The target was the KEOPS complex Pcc1-like subunit from Halobacteriales.

Target sequence: MTRHATIRSTVPDPETIAEAIAPDNTDQIETAVDENEVQTTIERETTAGLRSTADDYAMNLSVAIEVAATANRHDTNERSDPTNT

Starting nanobody, numbered sequentially along the chain: QVQLQESGGGLVQAGGSLRLSCAASGRTLILLLMGWYRQAPGKEREFVATITRGGGTNYADSVKGRFTISRDNAKNTVYLQMNSLKPEDTAVYYCAAGPVDIEDEDGTIYGAYNYWGQGTQVTVSS

Folding the sequences together gives this model.
């Protein structure tokens, strides 16, 4: 009586997102990266357990995506060097 | 990060039609779930319709058969075609969107809406 849910997002750097969320993964939670997609499959024995786990995971995933998007707005170390005369 | 801007609201007679649009800007996120909610004065905000990036739709029972949600992924824009309008459709309509969706085994799609528009007034006179 195992039930499944699939959680999806599409992001420019899916490997960074997958690494950020990896500490929340368990034997019943499997995350894969395909092109620009992060896809997580969750299995639980009950509908209530599944929905609770999926909701918590989707919240954490949304936060990770927003944090990554904010970090991308900040400049990297490759700012333009000023030139002197 | 993502800004949503609604348009297309206004005053219309009962039985009439309106088409709402909501454009998303801030292009660092791909929005898998977009939708419409509405709030009448003195009432709680209620669900109207959602659409996934792949085209799956859900509607509130009170609008089924009268409202149609659609989206243009290239423009990051969601639309709500509202036909056969009734005075009880009078509300501020809010666009909502989020970067994550959840699909259960029954095919029900839901998720967290992280971004909301400022709202557009729709008034239906009798």
């Amino acid at each position: 009586m195992t039930r499944h849910a699939t959680i999806r997002s599409t992001v420019p750097d899916p490997e960074t997102i997958a690494e950020a969320i990896a500490p929340d993964n368990t034997d019943q939670i499997e995350t894969a990266v395909d092109e620009n997609e992060v896809q997580t499959t969750i299995e639980r024995e009950t509908t209530a357990g599944l929905r609770s786990t999926a909701d918590d995971y989707a919240m954490n995933l949304s936060v990770a995506i927003e944090v990554a998007a904010t970090a991308n707005r900040h400049d990297t170390n490759e700012r333009s060097d000023p030139t002197n005369t | 990060q993502v800004q949503l801007q609604e348009s297309g609201g206004g005053l219309v007679q009962a039985g009439g039609s309106l088409r709402l649009s909501c454009a998303a800007s801030g292009r660092t996120l791909i929005l898998l779930l977009m939708g419409w909610y509405r709030q009448a004065p003195g009432k709680e905000r209620e669900f109207v319709a959602t659409i996934t990036r792949g085209g799956g739709t859900n509607y509130a029972d009170s609008v089924k058969g009268r409202f149609t949600i659609s989206r243009d992924n290239a423009k990051n824009t969601v639309y709500l075609q509202m036909n056969s309008l009734k005075p009880e459709d009078t509300a501020v309509y809010y666009c909502a969107a989020g970067p994550v969706d959840i699909e259960d085994e029954d095919g029900t799609i839901y998720g967290a809406y992280n971004y909301w528009g400022q709202g557009t007034q729709v008034t239906v006179s009798s």

Every structure and binding outcome described here was computed rather than measured.

The first candidate, Y110V+Y115R, replaced two tyrosines in the binder's CDR3 loop, which hydrogen-bonded to target Asp55 and Glu66, respectively. In silico, the pair lowered affinity sharply. No reliable pose emerged, so the loss of these bonds to helical carboxylates remained only a possible cause.

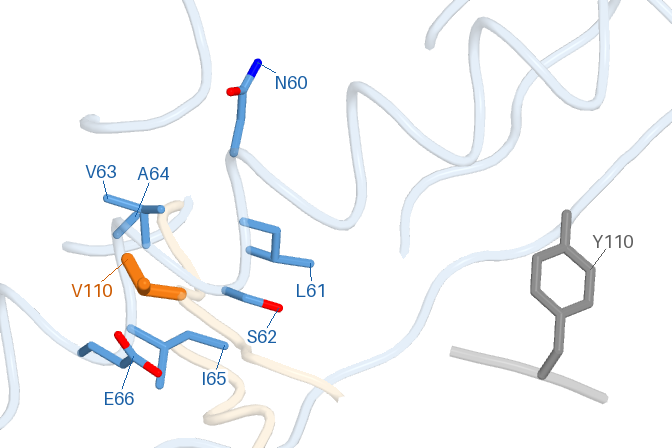
Y110V is overlaid on the earlier pose beside target Asn60 to Glu66, with the old side chain gray, the new one orange and target residues blue. Throughout, dashed lines are the polar contacts of just the one model drawn; some don't hold up in repeat predictions, and the text doesn't count them.

L29I+D101S altered CDR1 Leu29, which lay against target Ile65 and Ala69, and CDR3 Asp101, which made a backbone hydrogen bond and a salt bridge with target Arg8. It was predicted to be unfavorable for binding. The binder's placement was uncertain, although uncharged serine could not have kept the salt bridge.

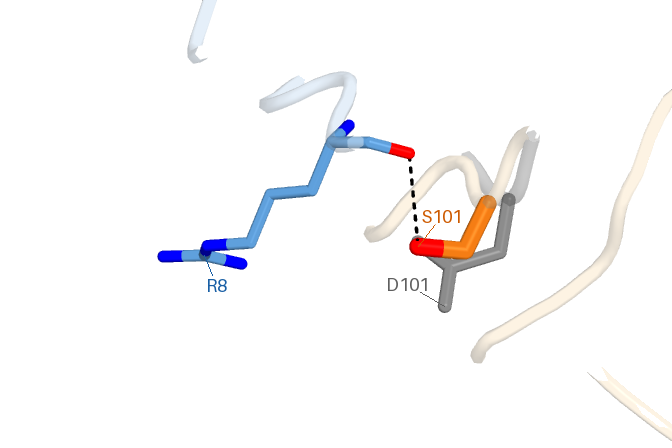
D101S is shown with target Arg8.

In I30S+P99M, the outgoing CDR1 Ile30 touched target Thr10, and CDR3 Pro99 touched target Ile65. The replacements left the modelled hold looser than that of the starting design. The new contacts were unresolved; less nonpolar surface or a more flexible loop may have been responsible.

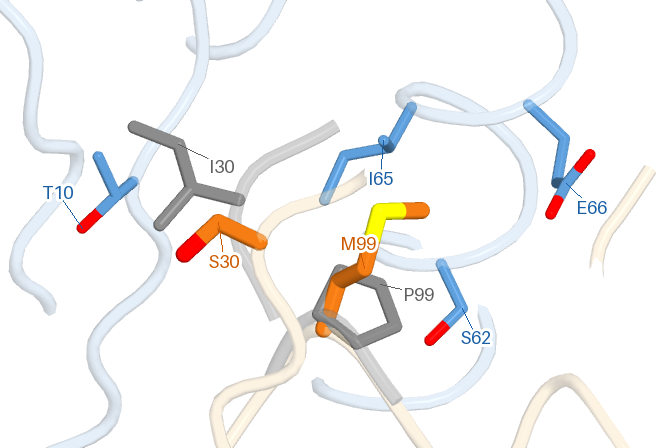
P99M and I30S appear with target Thr10, Ser62, Ile65 and Glu66.

D101N+I102N changed Asp101, the partner of target Arg8, and its neighbor Ile102, which nestled against target Ile7, Ala54 and Ala58. This binder was expected to be far looser than the start. It found no dependable pose, plausibly because it both lost a charge and offered an amide to a nonpolar patch.

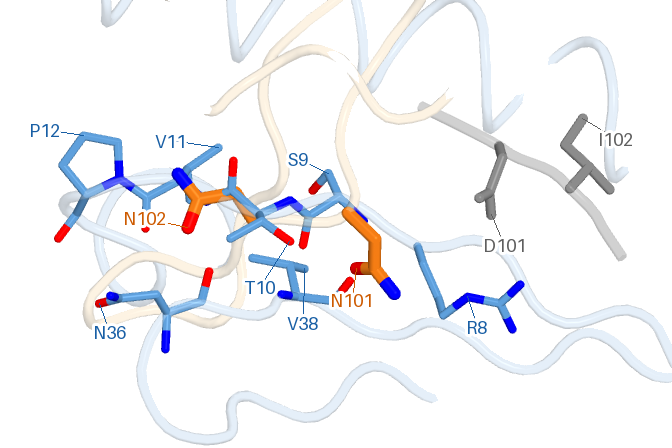
I102N and D101N are overlaid on the earlier pose near target Arg8 to Pro12.

D101W+E103V removed both CDR3 carboxylates that paired with target Arg8; Glu103 also bonded to target Thr6, backbone to backbone. The computed binding outlook was strongly negative. No contacts could be assigned with confidence, but leaving Arg8 without either acidic partner was a likely cost.

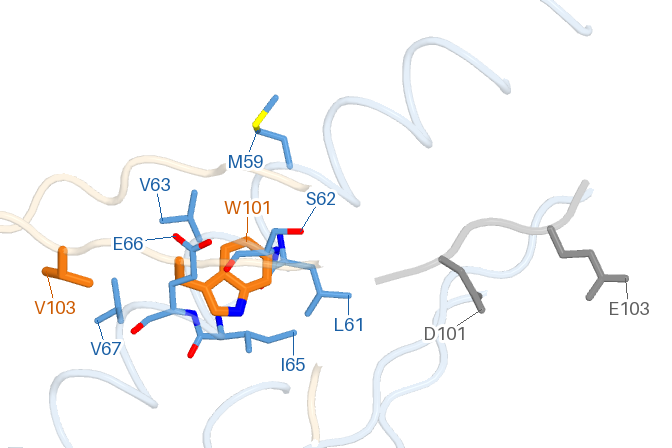
D101W and E103V are overlaid on the earlier pose near target Met59, Ser62, Ile65 and Glu66.

D101E+N114K lengthened the acid facing target Arg8 and replaced CDR3 Asn114, which hydrogen-bonded to target Glu66. Its predicted effect was to raise affinity, and it became the current lead. Lys114 formed a salt bridge with Glu66 and lay along target Met59, Ser62 and Val63, whereas Glu101 kept only the backbone bond. Lysine's charged tip and long aliphatic stem may have offset the lost Arg8 salt bridge, along with another lost between binder Asp104 and target Arg51.

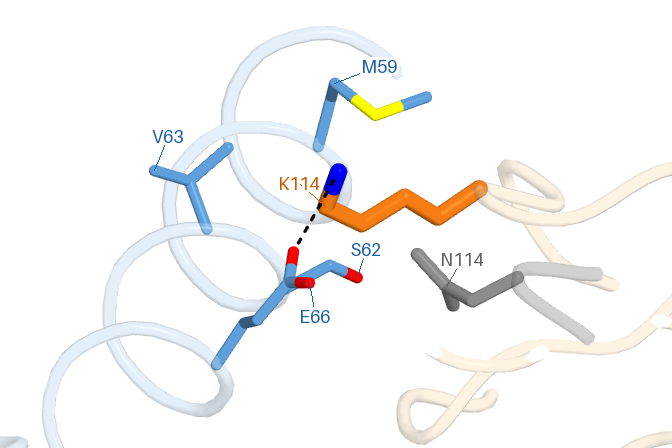
N114K is shown with target Met59, Ser62, Val63 and Glu66.

Y110F+K114N removed the hydroxyl of Tyr110, now resting on target Arg51, and reverted the lysine paired with target Glu66. In silico, affinity fell far below that of the current lead. The complex was poorly defined, and the cost of losing the hydroxyl could not be separated from that of losing the lysine.

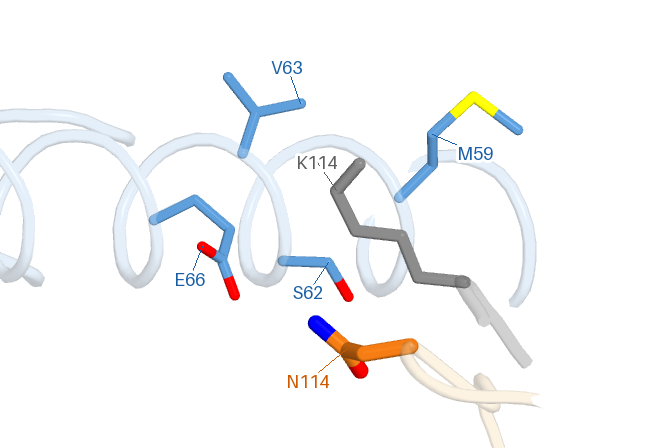
K114N is shown with target Met59, Ser62, Val63 and Glu66.

L32N+Y110W exchanged CDR1 Leu32, which touched target Ser9, and Tyr110, which touched target Arg51. It was predicted to be favorable for binding, and both replacements were carried forward. Asn32 contacted Ser9 and Thr10 of the target and hydrogen-bonded to the Thr10 backbone, while Trp110 kept the Arg51 contact and bonded to target Asp55. An amide probably suited the strand's polar backbone, and the indole offered both a broad face and a hydrogen-bond donor.

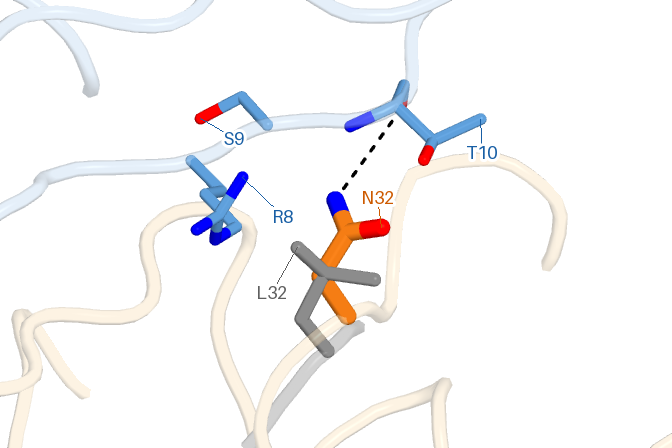
L32N appears beside target Arg8, Ser9 and Thr10.

R53D+T108A involved CDR2 Arg53, which leaned on target Thr10, and CDR3 Thr108, which grazed target Arg51. It left the modelled hold looser than that of the current lead. Asp53 scarcely reached Thr10 and Ala108 had no lasting contact, suggesting that the shorter side chains gave up peripheral packing.

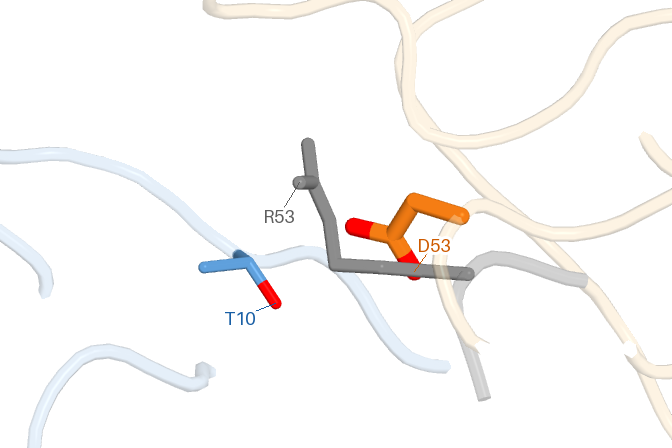
R53D is shown with target Thr10.

R27I+T108E replaced CDR1 Arg27, which touched target Ala69 and sat near the like-charged Arg73, and Thr108, at the edge of target Arg51. The binder was expected to be much looser than the current lead. Glu108 gained a salt bridge to Arg51, but Ile27 disengaged and binder Leu29, Ile30 and Asn32 each lost a contact. One new ion pair apparently could not compensate for a disturbed CDR1.

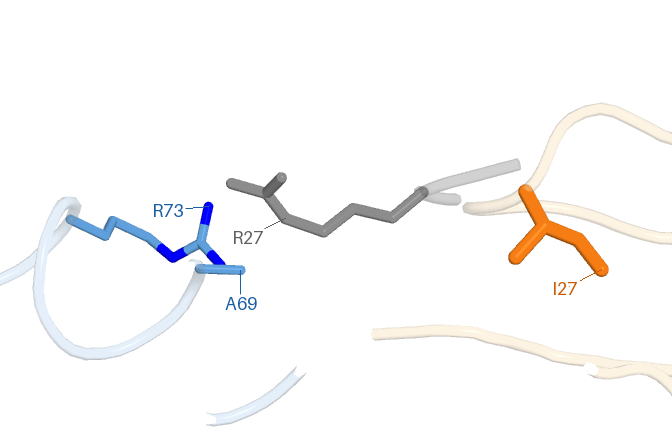
R27I appears with target Ala69 and Arg73.

D104N+K114E altered CDR3 Asp104, which in the current lead again formed a salt bridge with target Arg51, and Lys114, which lay against target Glu66. The computed outlook was negative. Asn104 only brushed target His4, Ala5 and Leu50, Glu114 hardly met target Ser62, and binder Glu105 and Asp106 lost their salt bridges to target Arg3. Poorer charge matching at both sites was the likely reason.

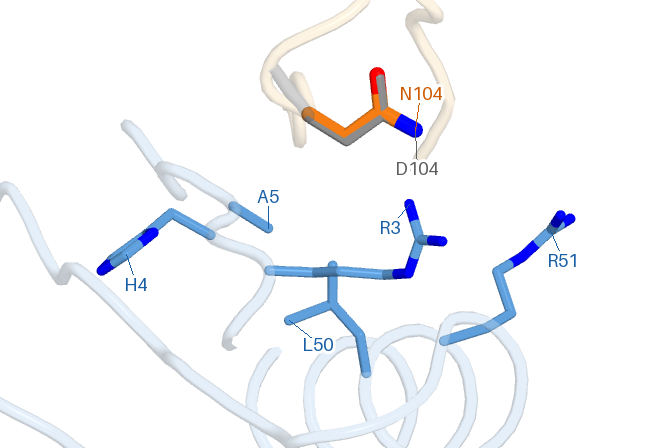
D104N is shown with target Arg3, His4, Ala5, Leu50 and Arg51.

E101W+W110H changed Glu101, bonded to the backbone of target Arg8, and Trp110, which engaged target Arg51 and Asp55. Its predicted effect was a large loss of affinity. Trp101 retained the backbone bond and lay against Arg8, but His110 made no stable contact, perhaps because its smaller ring could not reach the helix.

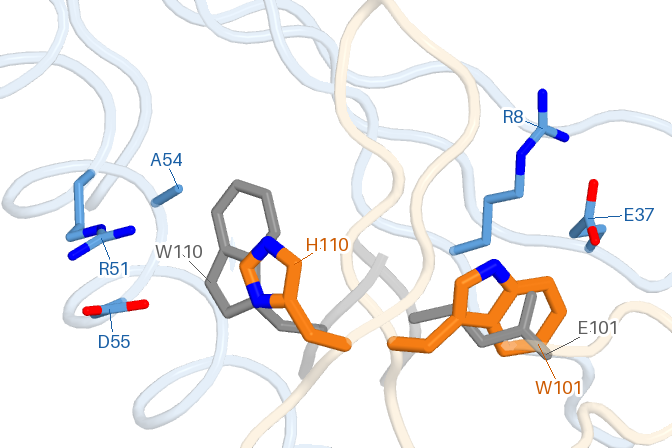
E101W and W110H appear with target Arg8, Arg51 and Asp55.

V100M+I102N replaced CDR3 Val100, seated on target Ala58, Leu61 and Ser62, and Ile102, seated on target Ile7, Ala54 and Ala58. In silico, affinity dropped steeply. As in the earlier candidate containing Asn102, no trustworthy pose resulted, consistent with a preference for compact nonpolar side chains here.

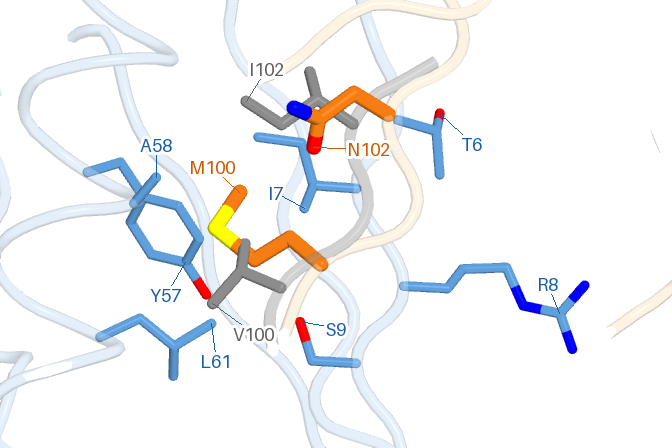
V100M and I102N are shown with target Ile7, Tyr57, Ala58 and Leu61.

I102F+K114Y put aromatic rings in place of Ile102, on that same nonpolar patch, and Lys114, beside target Glu66. It was predicted to be highly unfavorable. With the geometry uncertain, crowding at position 102 and loss of charge at 114 were both plausible causes.

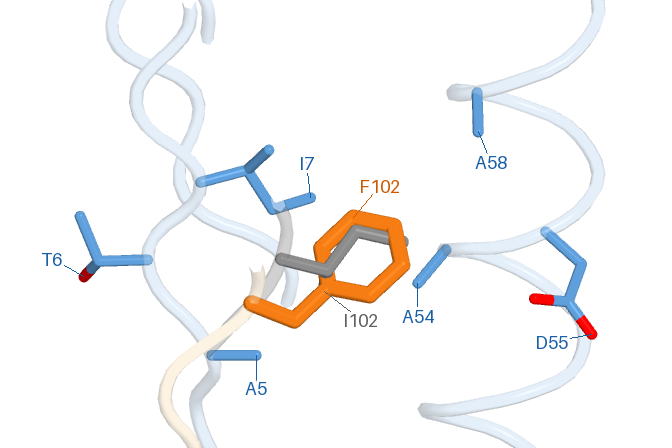
I102F appears with target Ile7, Ala54, Asp55 and Ala58.

N32L+I109V reverted Asn32, which bonded to the backbone of target Thr10, and trimmed CDR3 Ile109, which had no persistent target contact. It left the modelled hold much looser. Leu32 touched target Arg8 and Ser9 without that bond, and Val109 remained unengaged. This pointed to the value of Asn32, although an indirect effect of Val109 was not excluded.

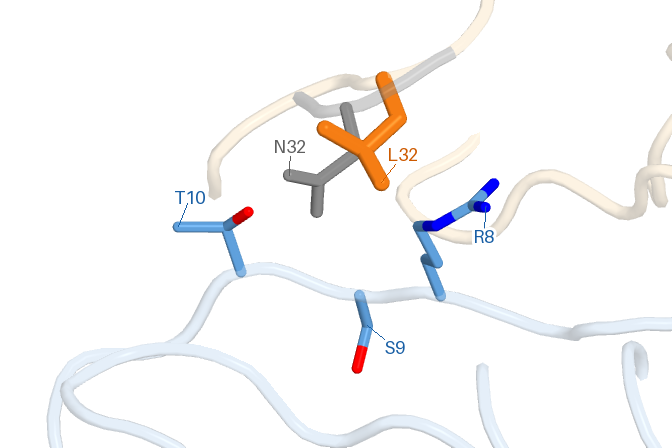
N32L is shown beside target Arg8, Ser9 and Thr10.

R53P+D104S replaced Arg53, against target Thr10, and Asp104, paired with target Arg51. The binder was expected to be far looser than the current lead. Pro53 still touched Thr10, but Ser104 merely skimmed target His4 and Ala5, and several CDR1 contacts disappeared. The missing salt bridge and proline's backbone constraint may both have contributed.

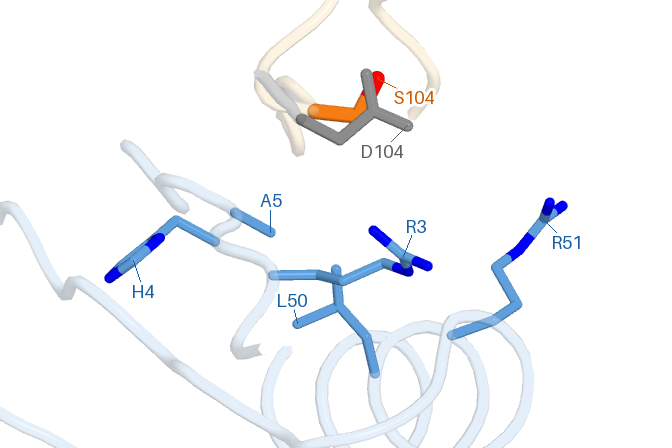
D104S appears with target Arg3, His4, Ala5, Leu50 and Arg51.

E101D+A112I shortened Glu101, which held target Arg8 only through the backbone, and enlarged CDR3 Ala112, which just reached target Ala58 and Ser62. The computed outlook was positive, and both replacements were kept. Asp101 added packing and a salt bridge with Arg8, while Ile112 settled against target Ala58, Met59 and Ser62. The shorter acid probably placed its charge better, and isoleucine seemed to fill space that alanine had left open.

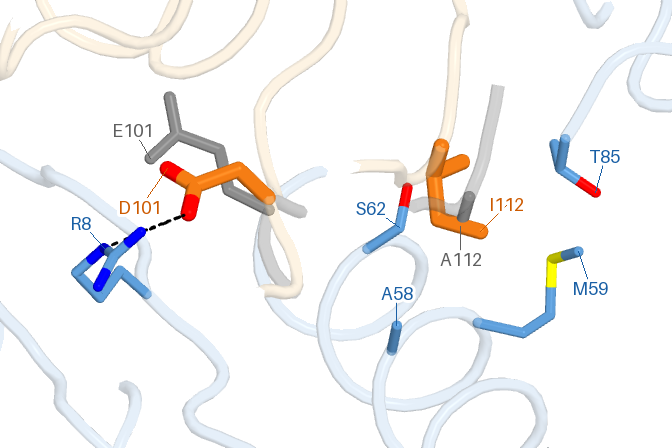
E101D and A112I are shown with target Arg8, Ala58, Met59 and Ser62.

This candidate was the best overall and differed from the start by L32N+Y110W+A112I+K114's introduction through N114K. It had a confidently modelled interface and was predicted to bind far better than the starting nanobody.

Final sequence: QVQLQESGGGLVQAGGSLRLSCAASGRTLILNLMGWYRQAPGKEREFVATITRGGGTNYADSVKGRFTISRDNAKNTVYLQMNSLKPEDTAVYYCAAGPVDIEDEDGTIWGIYKYWGQGTQVTVSS

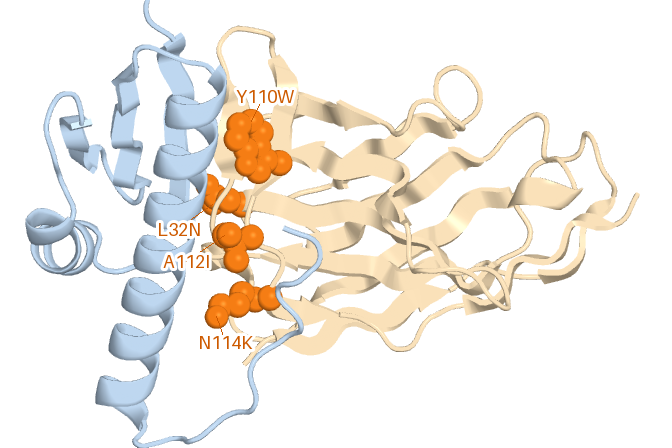
The final complex is shown with the target pale blue, the binder pale orange and the side chains that differ from the start as orange spheres.

Taken together, the predictions favored a CDR3 that paired with a target strand while covering the adjacent helix, although paired replacements left each residue's role an inference. Along the strand, binder Asp101, Glu103 and Glu105 made backbone bonds to target Arg8, Thr6 and His4, the first two also matching the charge of Arg8, and an amide at CDR1 position 32 extended the hydrogen bonding. Compact nonpolar side chains at binder positions 99, 100, 102 and 112 covered the surface around target Ala58 and Ser62. Position 110 was best served by a large aromatic able to donate a hydrogen bond to target Asp55, and position 114 by a lysine facing target Glu66. The predictions disfavored candidates with a polar or bulky residue at 102, no hydrogen-bonding large ring at 110, or no acid at 101 or 104, as well as those that replaced binder Arg27 or Arg53 and lost CDR1 packing.